Interviewer: The target is the bacterial ribonuclease VapC: MFVLDTNVISETFKPRPDAGVATWMDSSLATRSYVTAMTKAELLVGLANMPDGKRKAALGSVIGAFFTTWLKTPVLAFGDREAEAYAEIVSKRRFLGRPIREFDAQIASVARSRGFAVVTRNVADFSDCGINIVNPWEGA

The starting antibody Fv is: VH: QVQLVQSGAEVKKPGASVKVSCKAFGYTFTSRPIHWVRQAPGQGLEWVGWIKPGNGDTRYAQKFQGRVTMTRDTSISTAYMELSRLRSDDTAVYYCARMPRGFTDSSGSWGQGTMVTVSS VL: DIQMTQSPSSVSASVGDRVTIACQASQYISIDLNWYQQRPGKAPQLLIYKAFRYGSGVPSRFSGSGSGTDFTLTINSLQPEDFATYYCQQDNSYPYTFGGGTKLEIK

Predicted complex (target, then binder):
């Protein structure tokens, strides 16, 4: 099972997404994948920061279609279940001299607490988090 | 690279049946539905239905229910559409096609079309 | 059934012009809208799917937009090969339905 990072989902919103990402997102693995509430929030903030107009309205419709039609799984929250994994991830990354961004740590803790891999372009952002990482830009 | 090749033109009398074939190349035949669409001379496009070649499941537009049968032979990667009790208003070019599916699927290959003429 | 209404039914334009074709669905279809180009005597070819995504090999002068019930296809800087009939098609609900077509003719 997989958790999709923001950059994977954003890629699918492009008129010509990366071929590796498009192929991965059409796979049976992608149809059973999850998205965290943190990733949903990032997408909605990106939309909210756009000037009003046709481009914002179009992106809003695409984000809406993704969460209502494409995504078949519930959006995963960061909660009490994730707290121990979060502490271990943040402490280890700090000890290694490579502090992790707060939202990335939350995403990683959701994936780790469930034994899920993270799908992302930014492999280094999730290294040493006790999770497997898939980069669909670097095919197969 | 994906290619759909259809059988040749047919001339039929009212009341007869016609069976059009569509042979698939360049992909796994059972991985995607085959759609059938028709176009009467000088007219627009009309969806007839689809078949899933993997299990033989079909769906037909209600207008054709009871007159159309879609089948396939997976050993030769070929889909078939049979239309019975033909009328003159069934005169059309019949296309087989792969259509887009999923959020990122860009499937859009069409066969060359098969002209079916129904005349007395 | 979802009715798809295209406008205009025909348009005359010159090479280099910009053309916009509209498509309206009789009910909400999200972004489940495809655009096809059909040259005389040929099978339709996919241009745009999911309202805005490019079909394989489709040039950037084509673009799609819209959601819900109102959609547009825009062709920038028309080329000689773009003179054809254009169809929208919804794949939100069965039966899949097509617009009546827009014939684009050379002026």
């Amino acid at each position: 099972m997989f958790v999709l990072d923001t950059n994977v989902i954003s890629e699918t919103f492009k008129p010509r997404p990366d071929a590796g990402v498009a192929t991965w997102m059409d796979s049976s693995l992608a149809t059973r994948s999850y998205v965290t509430a943190m990733t949903k929030a990032e997408l909605l903030v990106g939309l909210a920061n756009m000037p009003d107009g046709k481009r914002k309205a179009a992106l809003g419709s695409v984000i809406g279609a993704f969460f209502t039609t494409w995504l078949k799984t519930p959006v995963l929250a960061f909660g009490d279940r994730e707290a121990e994994a979060y502490a271990e991830i943040v402490s280890k990354r700090r000890f290694l001299g490579r502090p992790i961004r707060e939202f990335d740590a939350q995403i990683a803790s959701v994936a780790r607490s469930r034994g899920f891999a993270v799908v992302t372009r930014n492999v280094a952002d999730f290294s040493d988090c006790g999770i497997n990482i898939v980069n669909p830009w670097e095919g197969a | 690279q994906v290619q759909l090749v259809q059988s040749g033109a047919e001339v039929k009398k009212p009341g007869a049946s016609v069976k059009v074939s569509c042979k698939a190349f360049g992909y796994t035949f059972t991985s995607r539905p085959i759609h059938w669409v028709r176009q009467a001379p000088g007219q627009g496009l009309e969806w007839v239905g689809w078949i899933k070649p993997g299990n033989g499941d079909t769906r037909y537009a209600q207008k054709f229910q009871g007159r159309v049968t879609m089948t396939r032979d997976t050993s030769i990667s070929t889909a078939y559409m049979e239309l019975s009790r033909l009328r003159s208003d069934d005169t059309a070019v019949y296309y087989c096609a792969r259509m887009p599916r999923g959020f990122t699927d860009s499937s859009g290959s069409w066969g060359q079309g098969t002209m079916v003429t129904v005349s007395s | 059934d979802i009715q798809m209404t295209q406008s205009p039914s025909s348009v005359s334009a010159s090479v280099g012009d910009r053309v916009t074709i509209a498509c309206q669905a009789s009910q909400y279809i999200s972004i489940d809208l495809n655009w096809y180009q059909q040259r005389p005597g040929k099978a339709p070819q996919l241009l745009i799917y999911k309202a805005f995504r490019y079909g394989s090999g489709v040039p950037s002068r084509f673009s799609g937009s819209g959601s819900g019930t109102d959609f547009t296809l825009t062709i920038n800087s028309l080329q000689p090969e773009d003179f054809a009939t254009y169809y929208c098609q919804q794949d939100n609900s069965y039966p899949y339905t097509f617009g009546g077509g827009t014939k684009l003719e050379i002026k």

Designer: All structures and shifts in binding here are computed from predicted interfaces, and none is measured.

Interviewer: With each chain numbered sequentially, the first trial changes VL isoleucine 31 to glutamine and VL arginine 53 to serine. What happens?

Designer: Predicted affinity decreases sharply. In the starting design, VL Ile31 in CDR-L1 rests against target Ala65, and VL Arg53 in CDR-L2 hydrogen-bonds to the backbone of target Thr12. Glutamine is more polar and serine much shorter, so either could spoil a contact, but the variant has no reliable pose to inspect. The start remains the running best.

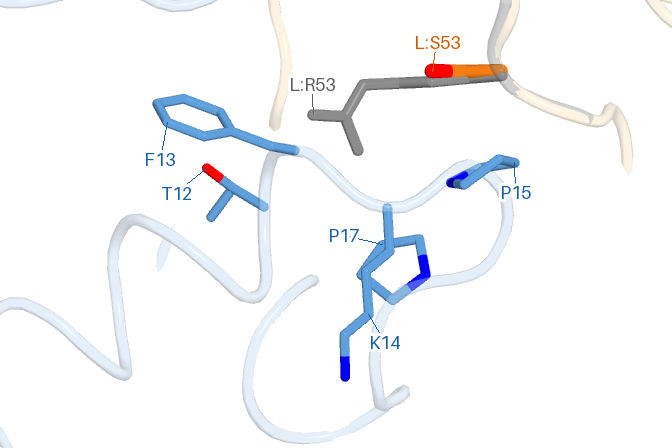
VL arginine 53 to serine, with the old side chain gray, the new one orange and target residues, including Thr12 and Pro15, blue. Dashes in these pictures mark polar contacts in a single prediction; the description keeps to bonds found in a majority of the models.

Interviewer: What about VH phenylalanine 103 to isoleucine with VL arginine 53 to proline?

Designer: The modelled interaction gets much weaker. VH Phe103 in CDR-H3 lies against target Thr12 and Trp70. Isoleucine lacks its flat ring, while proline at VL 53 cannot donate a hydrogen bond and restricts the loop. The new contacts are uncertain, and neither change can be singled out.

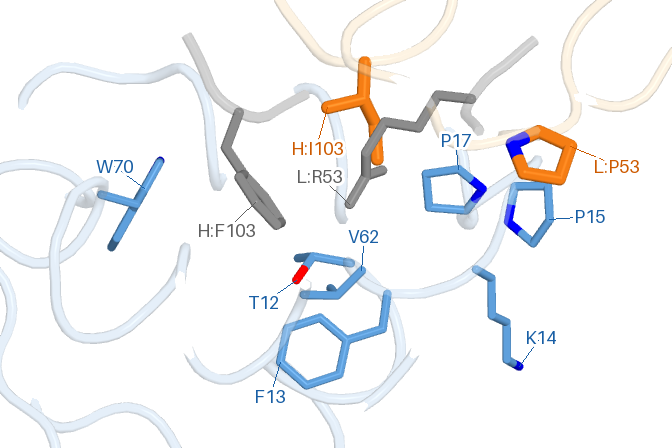
VH phenylalanine 103 to isoleucine and VL arginine 53 to proline, overlaid near target Thr12 and Trp70.

Interviewer: And VH phenylalanine 103 to tryptophan, alone?

Designer: That is predicted to be advantageous, and it becomes the running best. VH Trp103 keeps the contacts with target Thr12 and Trp70, reaches target Phe13, Val62, Ala65 and Phe66, and hydrogen-bonds to Thr12. The larger ring probably fills this hydrophobic patch more fully while supplying a donor that phenylalanine lacks. Nearby, target Asp26 loses its hydrogen bond with VH Thr104 and gains a salt bridge with VH Arg32.

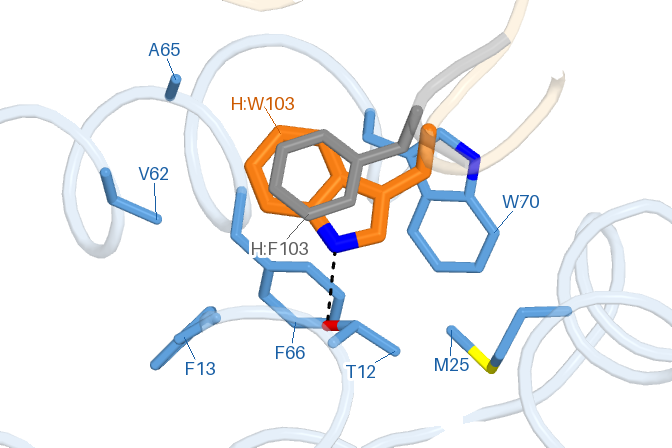
VH phenylalanine 103 to tryptophan, among target Thr12, Phe13, Val62, Phe66 and Trp70.

Interviewer: With VH Trp103 carried forward, what do VL arginine 53 to glutamine and VL tyrosine 54 to tryptophan do?

Designer: Together they are computed to be highly unfavorable. VL Tyr54 lies along target Pro15 and Arg16, with a hydrogen bond between its backbone and that of Pro15. Tryptophan might crowd this close fit, or glutamine might fall short of target Thr12. Without a dependable pose, both remain guesses.

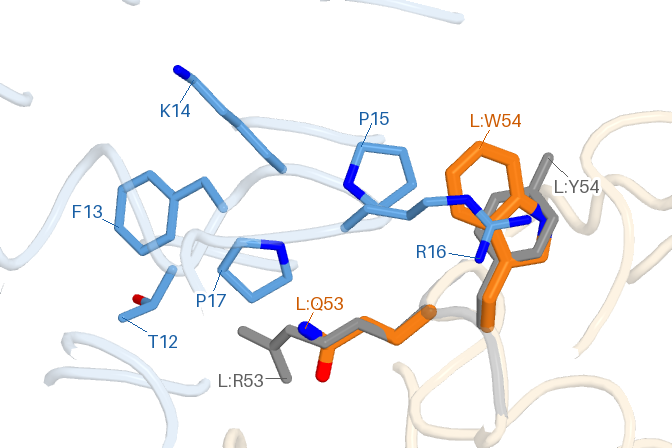
VL arginine 53 to glutamine and tyrosine 54 to tryptophan, overlaid beside target Thr12 through Pro17.

Interviewer: How does VH threonine 104 to serine fare?

Designer: The variant is expected to be a far weaker binder. In the running best, VH Thr104 touches target Thr12 and Ala22 and hydrogen-bonds to the Ala22 backbone. Serine keeps the hydroxyl but drops the methyl group, which suggests that the branched side chain helps with packing or loop shape. Where the serine settles is unclear.

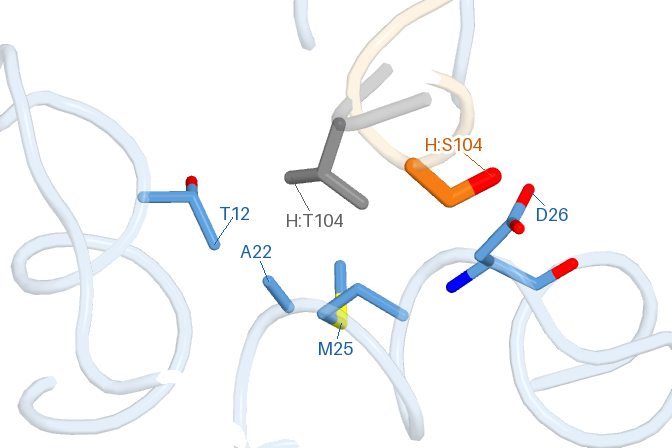
VH threonine 104 to serine, overlaid near target Thr12, Ala22 and Asp26.

Interviewer: Suppose VH threonine 104 to serine comes with VH serine 106 to arginine?

Designer: Predicted affinity again decreases steeply. Here VH Ser104 touches target Ala22 and hydrogen-bonds to target Asp26. VH Ser106 has no lasting contact, whereas its replacement puts a positive charge near target Arg16, where repulsion is likely. VH Trp103 shifts toward target Ala22, Met25 and Asp26, losing its Thr12 hydrogen bond and Phe13 contact, and the VH Arg32 salt bridge goes. Since Ser104 alone is already very costly, the arginine's share is unknown.

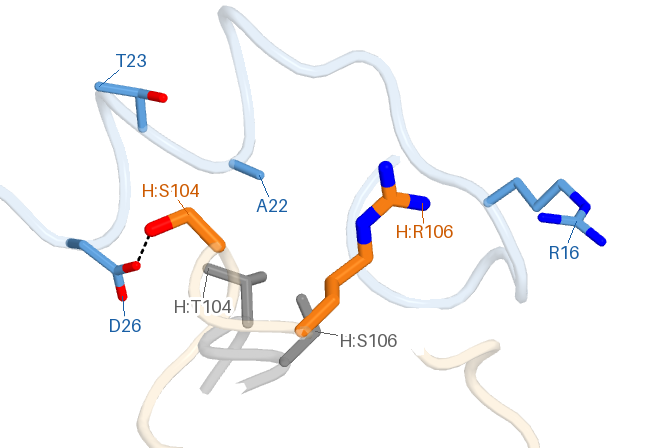
VH threonine 104 to serine and serine 106 to arginine, with target Arg16, Ala22 and Asp26.

Interviewer: What comes of VL arginine 53 to phenylalanine?

Designer: It is predicted to be severely damaging, and this time the position is isolated. Phenylalanine offers bulk, but its side chain cannot replace arginine's hydrogen bond to the target Thr12 backbone. That loss is a plausible cause, although the variant cannot be placed with confidence.

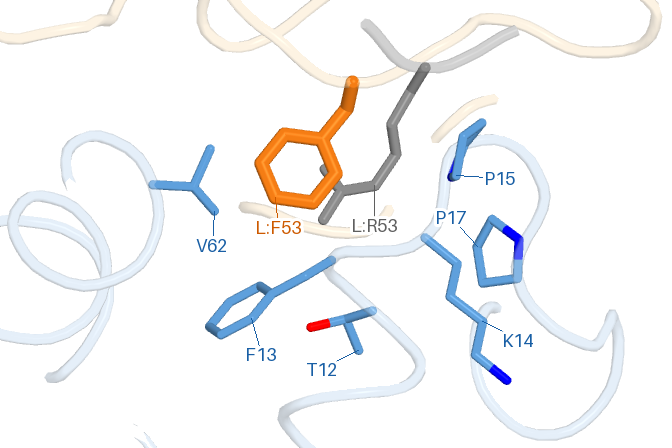
VL arginine 53 to phenylalanine, near target Thr12, Phe13 and Val62.

Interviewer: And VL isoleucine 31 to tyrosine together with VL arginine 53 to tyrosine?

Designer: The modelled interaction gets far weaker, with no clear binding arrangement. In the running best, VL Ile31 sits against target Val62 and Ala65, where a tyrosine may be too large. Tyrosine at VL 53 could donate a hydrogen bond, but lacks arginine's charge and flexibility. Either change could be responsible.

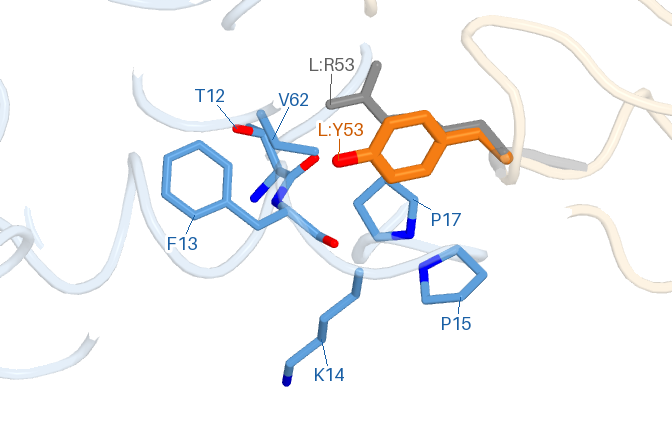
VL arginine 53 to tyrosine, overlaid near target Thr12, Pro15 and Val62.

Interviewer: What does VL arginine 53 to glycine do?

Designer: Predicted affinity decreases greatly. Glycine leaves no side chain to reach target Thr12 and may loosen CDR-L2. No trustworthy pose emerges, but with both glycine and phenylalanine faring badly, crowding alone is unlikely to explain this position's sensitivity.

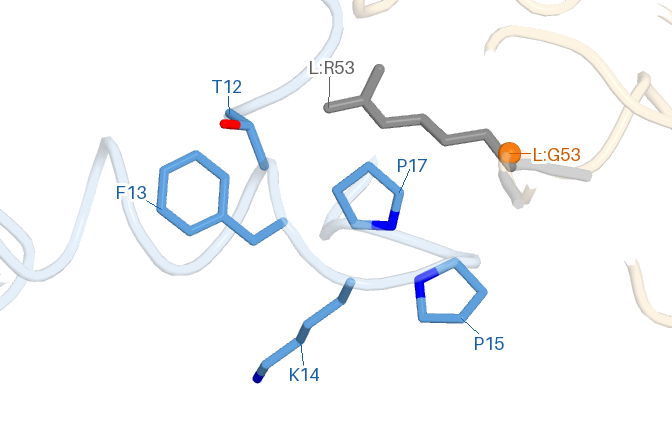
VL arginine 53 to glycine, overlaid beside target Thr12, Lys14 and Pro15.

Interviewer: How about VL isoleucine 31 to tryptophan?

Designer: That is computed to be very unfavorable. Isoleucine makes a compact nonpolar contact with the target helix bearing Val62 and Ala65. Tryptophan is also hydrophobic, so I suspect its size or shape is the problem, though its own contacts are unresolved.

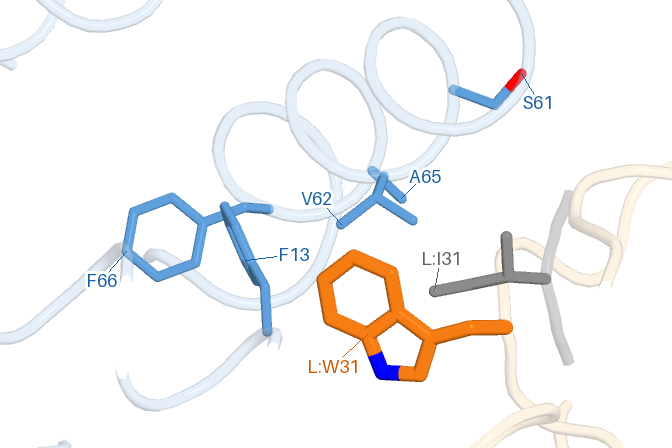
VL isoleucine 31 to tryptophan, with target Val62, Ala65 and Phe66.

Interviewer: And VL isoleucine 31 to glutamate?

Designer: This too is expected to be a much weaker binder, and its placement is uncertain. Target Val62 and Ala65 offer nothing to compensate a carboxylate for leaving water. Taken with tryptophan, the result suggests that this position suits a nonpolar side chain of moderate size.

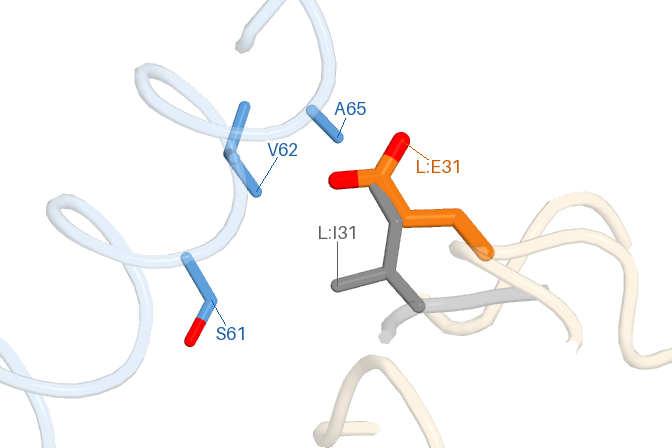
VL isoleucine 31 to glutamate, with target Ser61, Val62 and Ala65.

Interviewer: What is the result of VL arginine 53 to glutamate?

Designer: The charge reversal is predicted to be highly damaging. Arginine presumably donates its hydrogen bond to the carbonyl oxygen of target Thr12, and a carboxylate cannot do that. No reliable structure confirms this, but the need for a long, positive donor fits every replacement tried here.

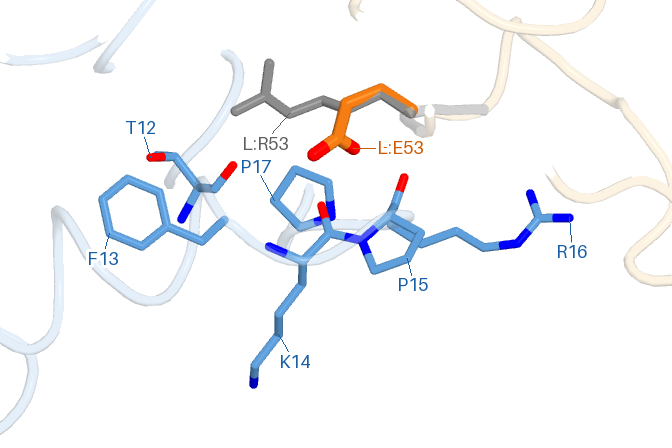
VL arginine 53 to glutamate, overlaid beside target Thr12 through Pro17.

Interviewer: What happens with VL phenylalanine 52 to isoleucine?

Designer: The modelled interaction gets dramatically weaker. VL Phe52 spans target Phe13, Lys14, Pro15 and Val62, linking a loop and a separate helix. A smaller, branched side chain probably cannot cover the same surface as the ring, although isoleucine's contacts cannot be established.

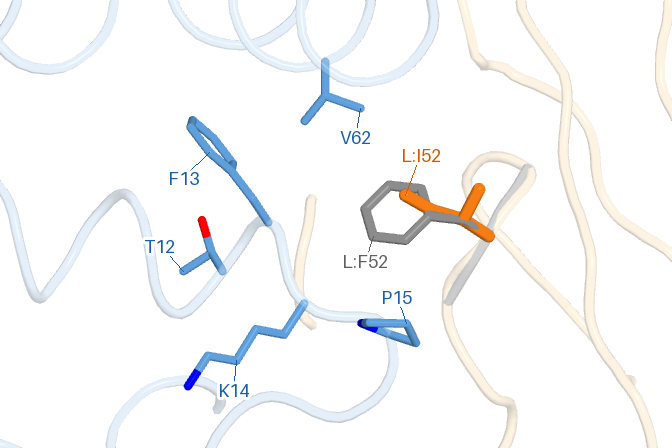
VL phenylalanine 52 to isoleucine, overlaid near target Phe13, Lys14, Pro15 and Val62.

Interviewer: In CDR-H3, how does VH aspartate 105 to leucine turn out?

Designer: Predicted affinity decreases. VH Asp105 sits near target Asp26, another negative charge. Leucine removes that pairing, touches target Ala22 and Thr23, and hydrogen-bonds through its backbone to Asp26, as VH Thr104 now does too. However, the salt bridge from VH Arg32 to Asp26 disappears, along with a hydrogen bond from VL Ser60 to target Arg16. Those losses may outweigh the local gains. The running best still carries only VH Trp103.

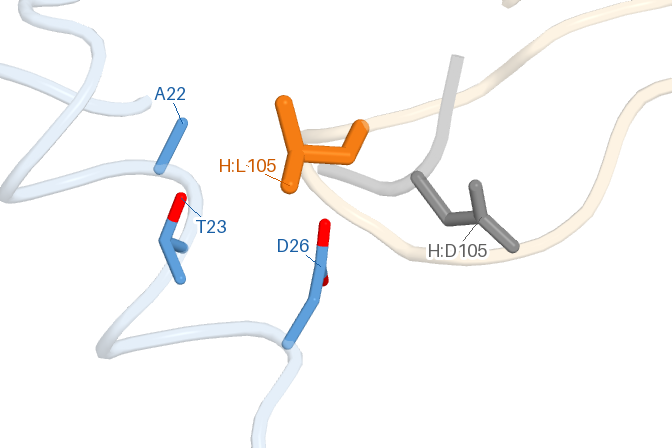
VH aspartate 105 to leucine, with target Ala22, Thr23 and Asp26.

Interviewer: What about VH glycine 102 to arginine with VH tryptophan 103 to phenylalanine?

Designer: Predicted affinity increases, making this the running best. VH Gly102 only grazes target Trp70, whereas Arg102 lies against it, a pairing that suits a long cationic side chain and an aromatic ring. VH Phe103 gives up tryptophan's hydrogen bond to target Thr12 and its reach to Phe13, Val62, Ala65 and Phe66. It still touches target Thr12 and Trp70, and adds Ala22, Met25 and Asp26.

Target Asp26 loses the VH Arg32 salt bridge but gains hydrogen bonds with the backbones of VH Phe103 and Thr104, while VH Arg101 leans on it and bonds to its backbone. Thr104 lets go of target Thr12 and its bond to the Ala22 backbone. Because Phe103 restores the starting residue, comparison with the start isolates Arg102 as beneficial, perhaps through both its own contact and a reseated loop.

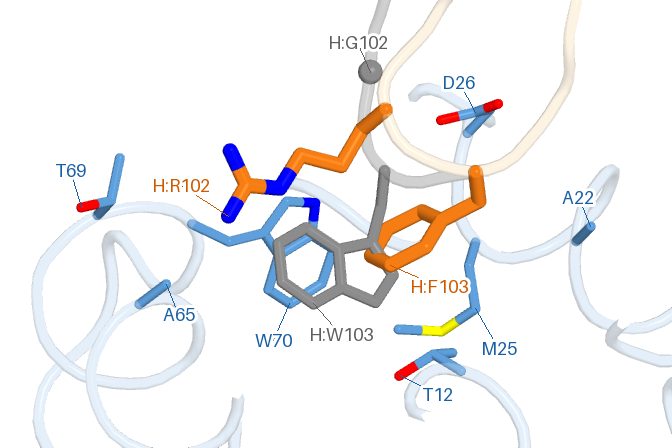
VH glycine 102 to arginine and tryptophan 103 to phenylalanine, with target Ala22, Met25, Asp26 and Trp70.

Interviewer: On that design, what do VH arginine 101 to tyrosine and VL tyrosine 54 to tryptophan do?

Designer: The pair is computed to be strongly unfavorable and is not kept. Tyrosine may not reproduce the hold of VH Arg101 on target Asp26, and tryptophan may disturb the fit at target Pro15 and Arg16. The pose is too uncertain to tell, and neither change is tested alone.

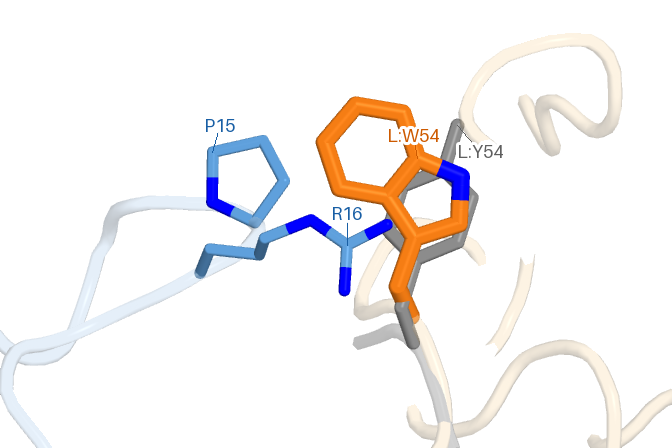
VL tyrosine 54 to tryptophan, with target Pro15 and Arg16.

Interviewer: Which design is best overall?

Designer: The one whose only net change is VH glycine 102 to arginine. It is expected to be a far stronger binder than the start, with moderate confidence in its predicted interface. Its sequence is: VH: QVQLVQSGAEVKKPGASVKVSCKAFGYTFTSRPIHWVRQAPGQGLEWVGWIKPGNGDTRYAQKFQGRVTMTRDTSISTAYMELSRLRSDDTAVYYCARMPRRFTDSSGSWGQGTMVTVSS VL: DIQMTQSPSSVSASVGDRVTIACQASQYISIDLNWYQQRPGKAPQLLIYKAFRYGSGVPSRFSGSGSGTDFTLTINSLQPEDFATYYCQQDNSYPYTFGGGTKLEIK

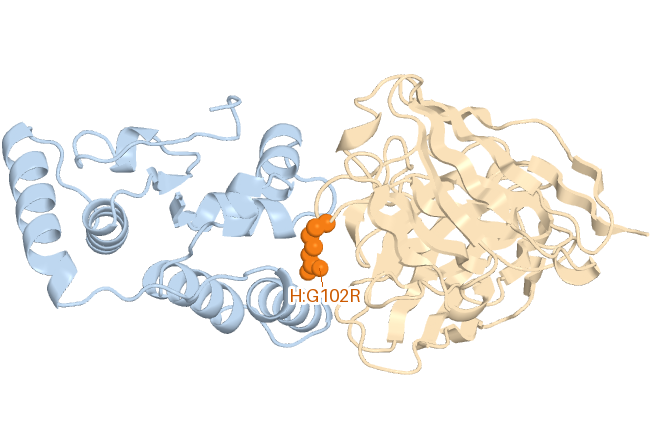
The final complex, with the target pale blue, the binder pale orange and VH glycine 102 to arginine as orange spheres.

Interviewer: What does this target want from a binder?

Designer: The predictions favor an interface shared mainly by CDR-H3 and CDR-L2. In VH, that means arginine at 102 against target Trp70, an aromatic ring at 103 and threonine at 104, with Arg101 and the loop backbone engaging target Asp26. Tryptophan is preferred at 103 beside Gly102, but is untested beside Arg102.

In VL, they favor a compact hydrophobic residue at 31 against target Ala65, an aromatic ring at 52 across target Phe13 to Pro15, and arginine at 53 reaching the target Thr12 backbone. VL Tyr54 holds target Pro15, while in the VL framework Val58 and Ser60 bond to target Arg16, and Ser67 to target Ser61.

They argue against replacing VL Arg53, putting bulk or negative charge at VL 31, shrinking VL Phe52 or VH Thr104, and placing leucine at VH 105. Tryptophan at VL 54, tyrosine at VH 101 and arginine at VH 106 are also suspect, though only from paired changes.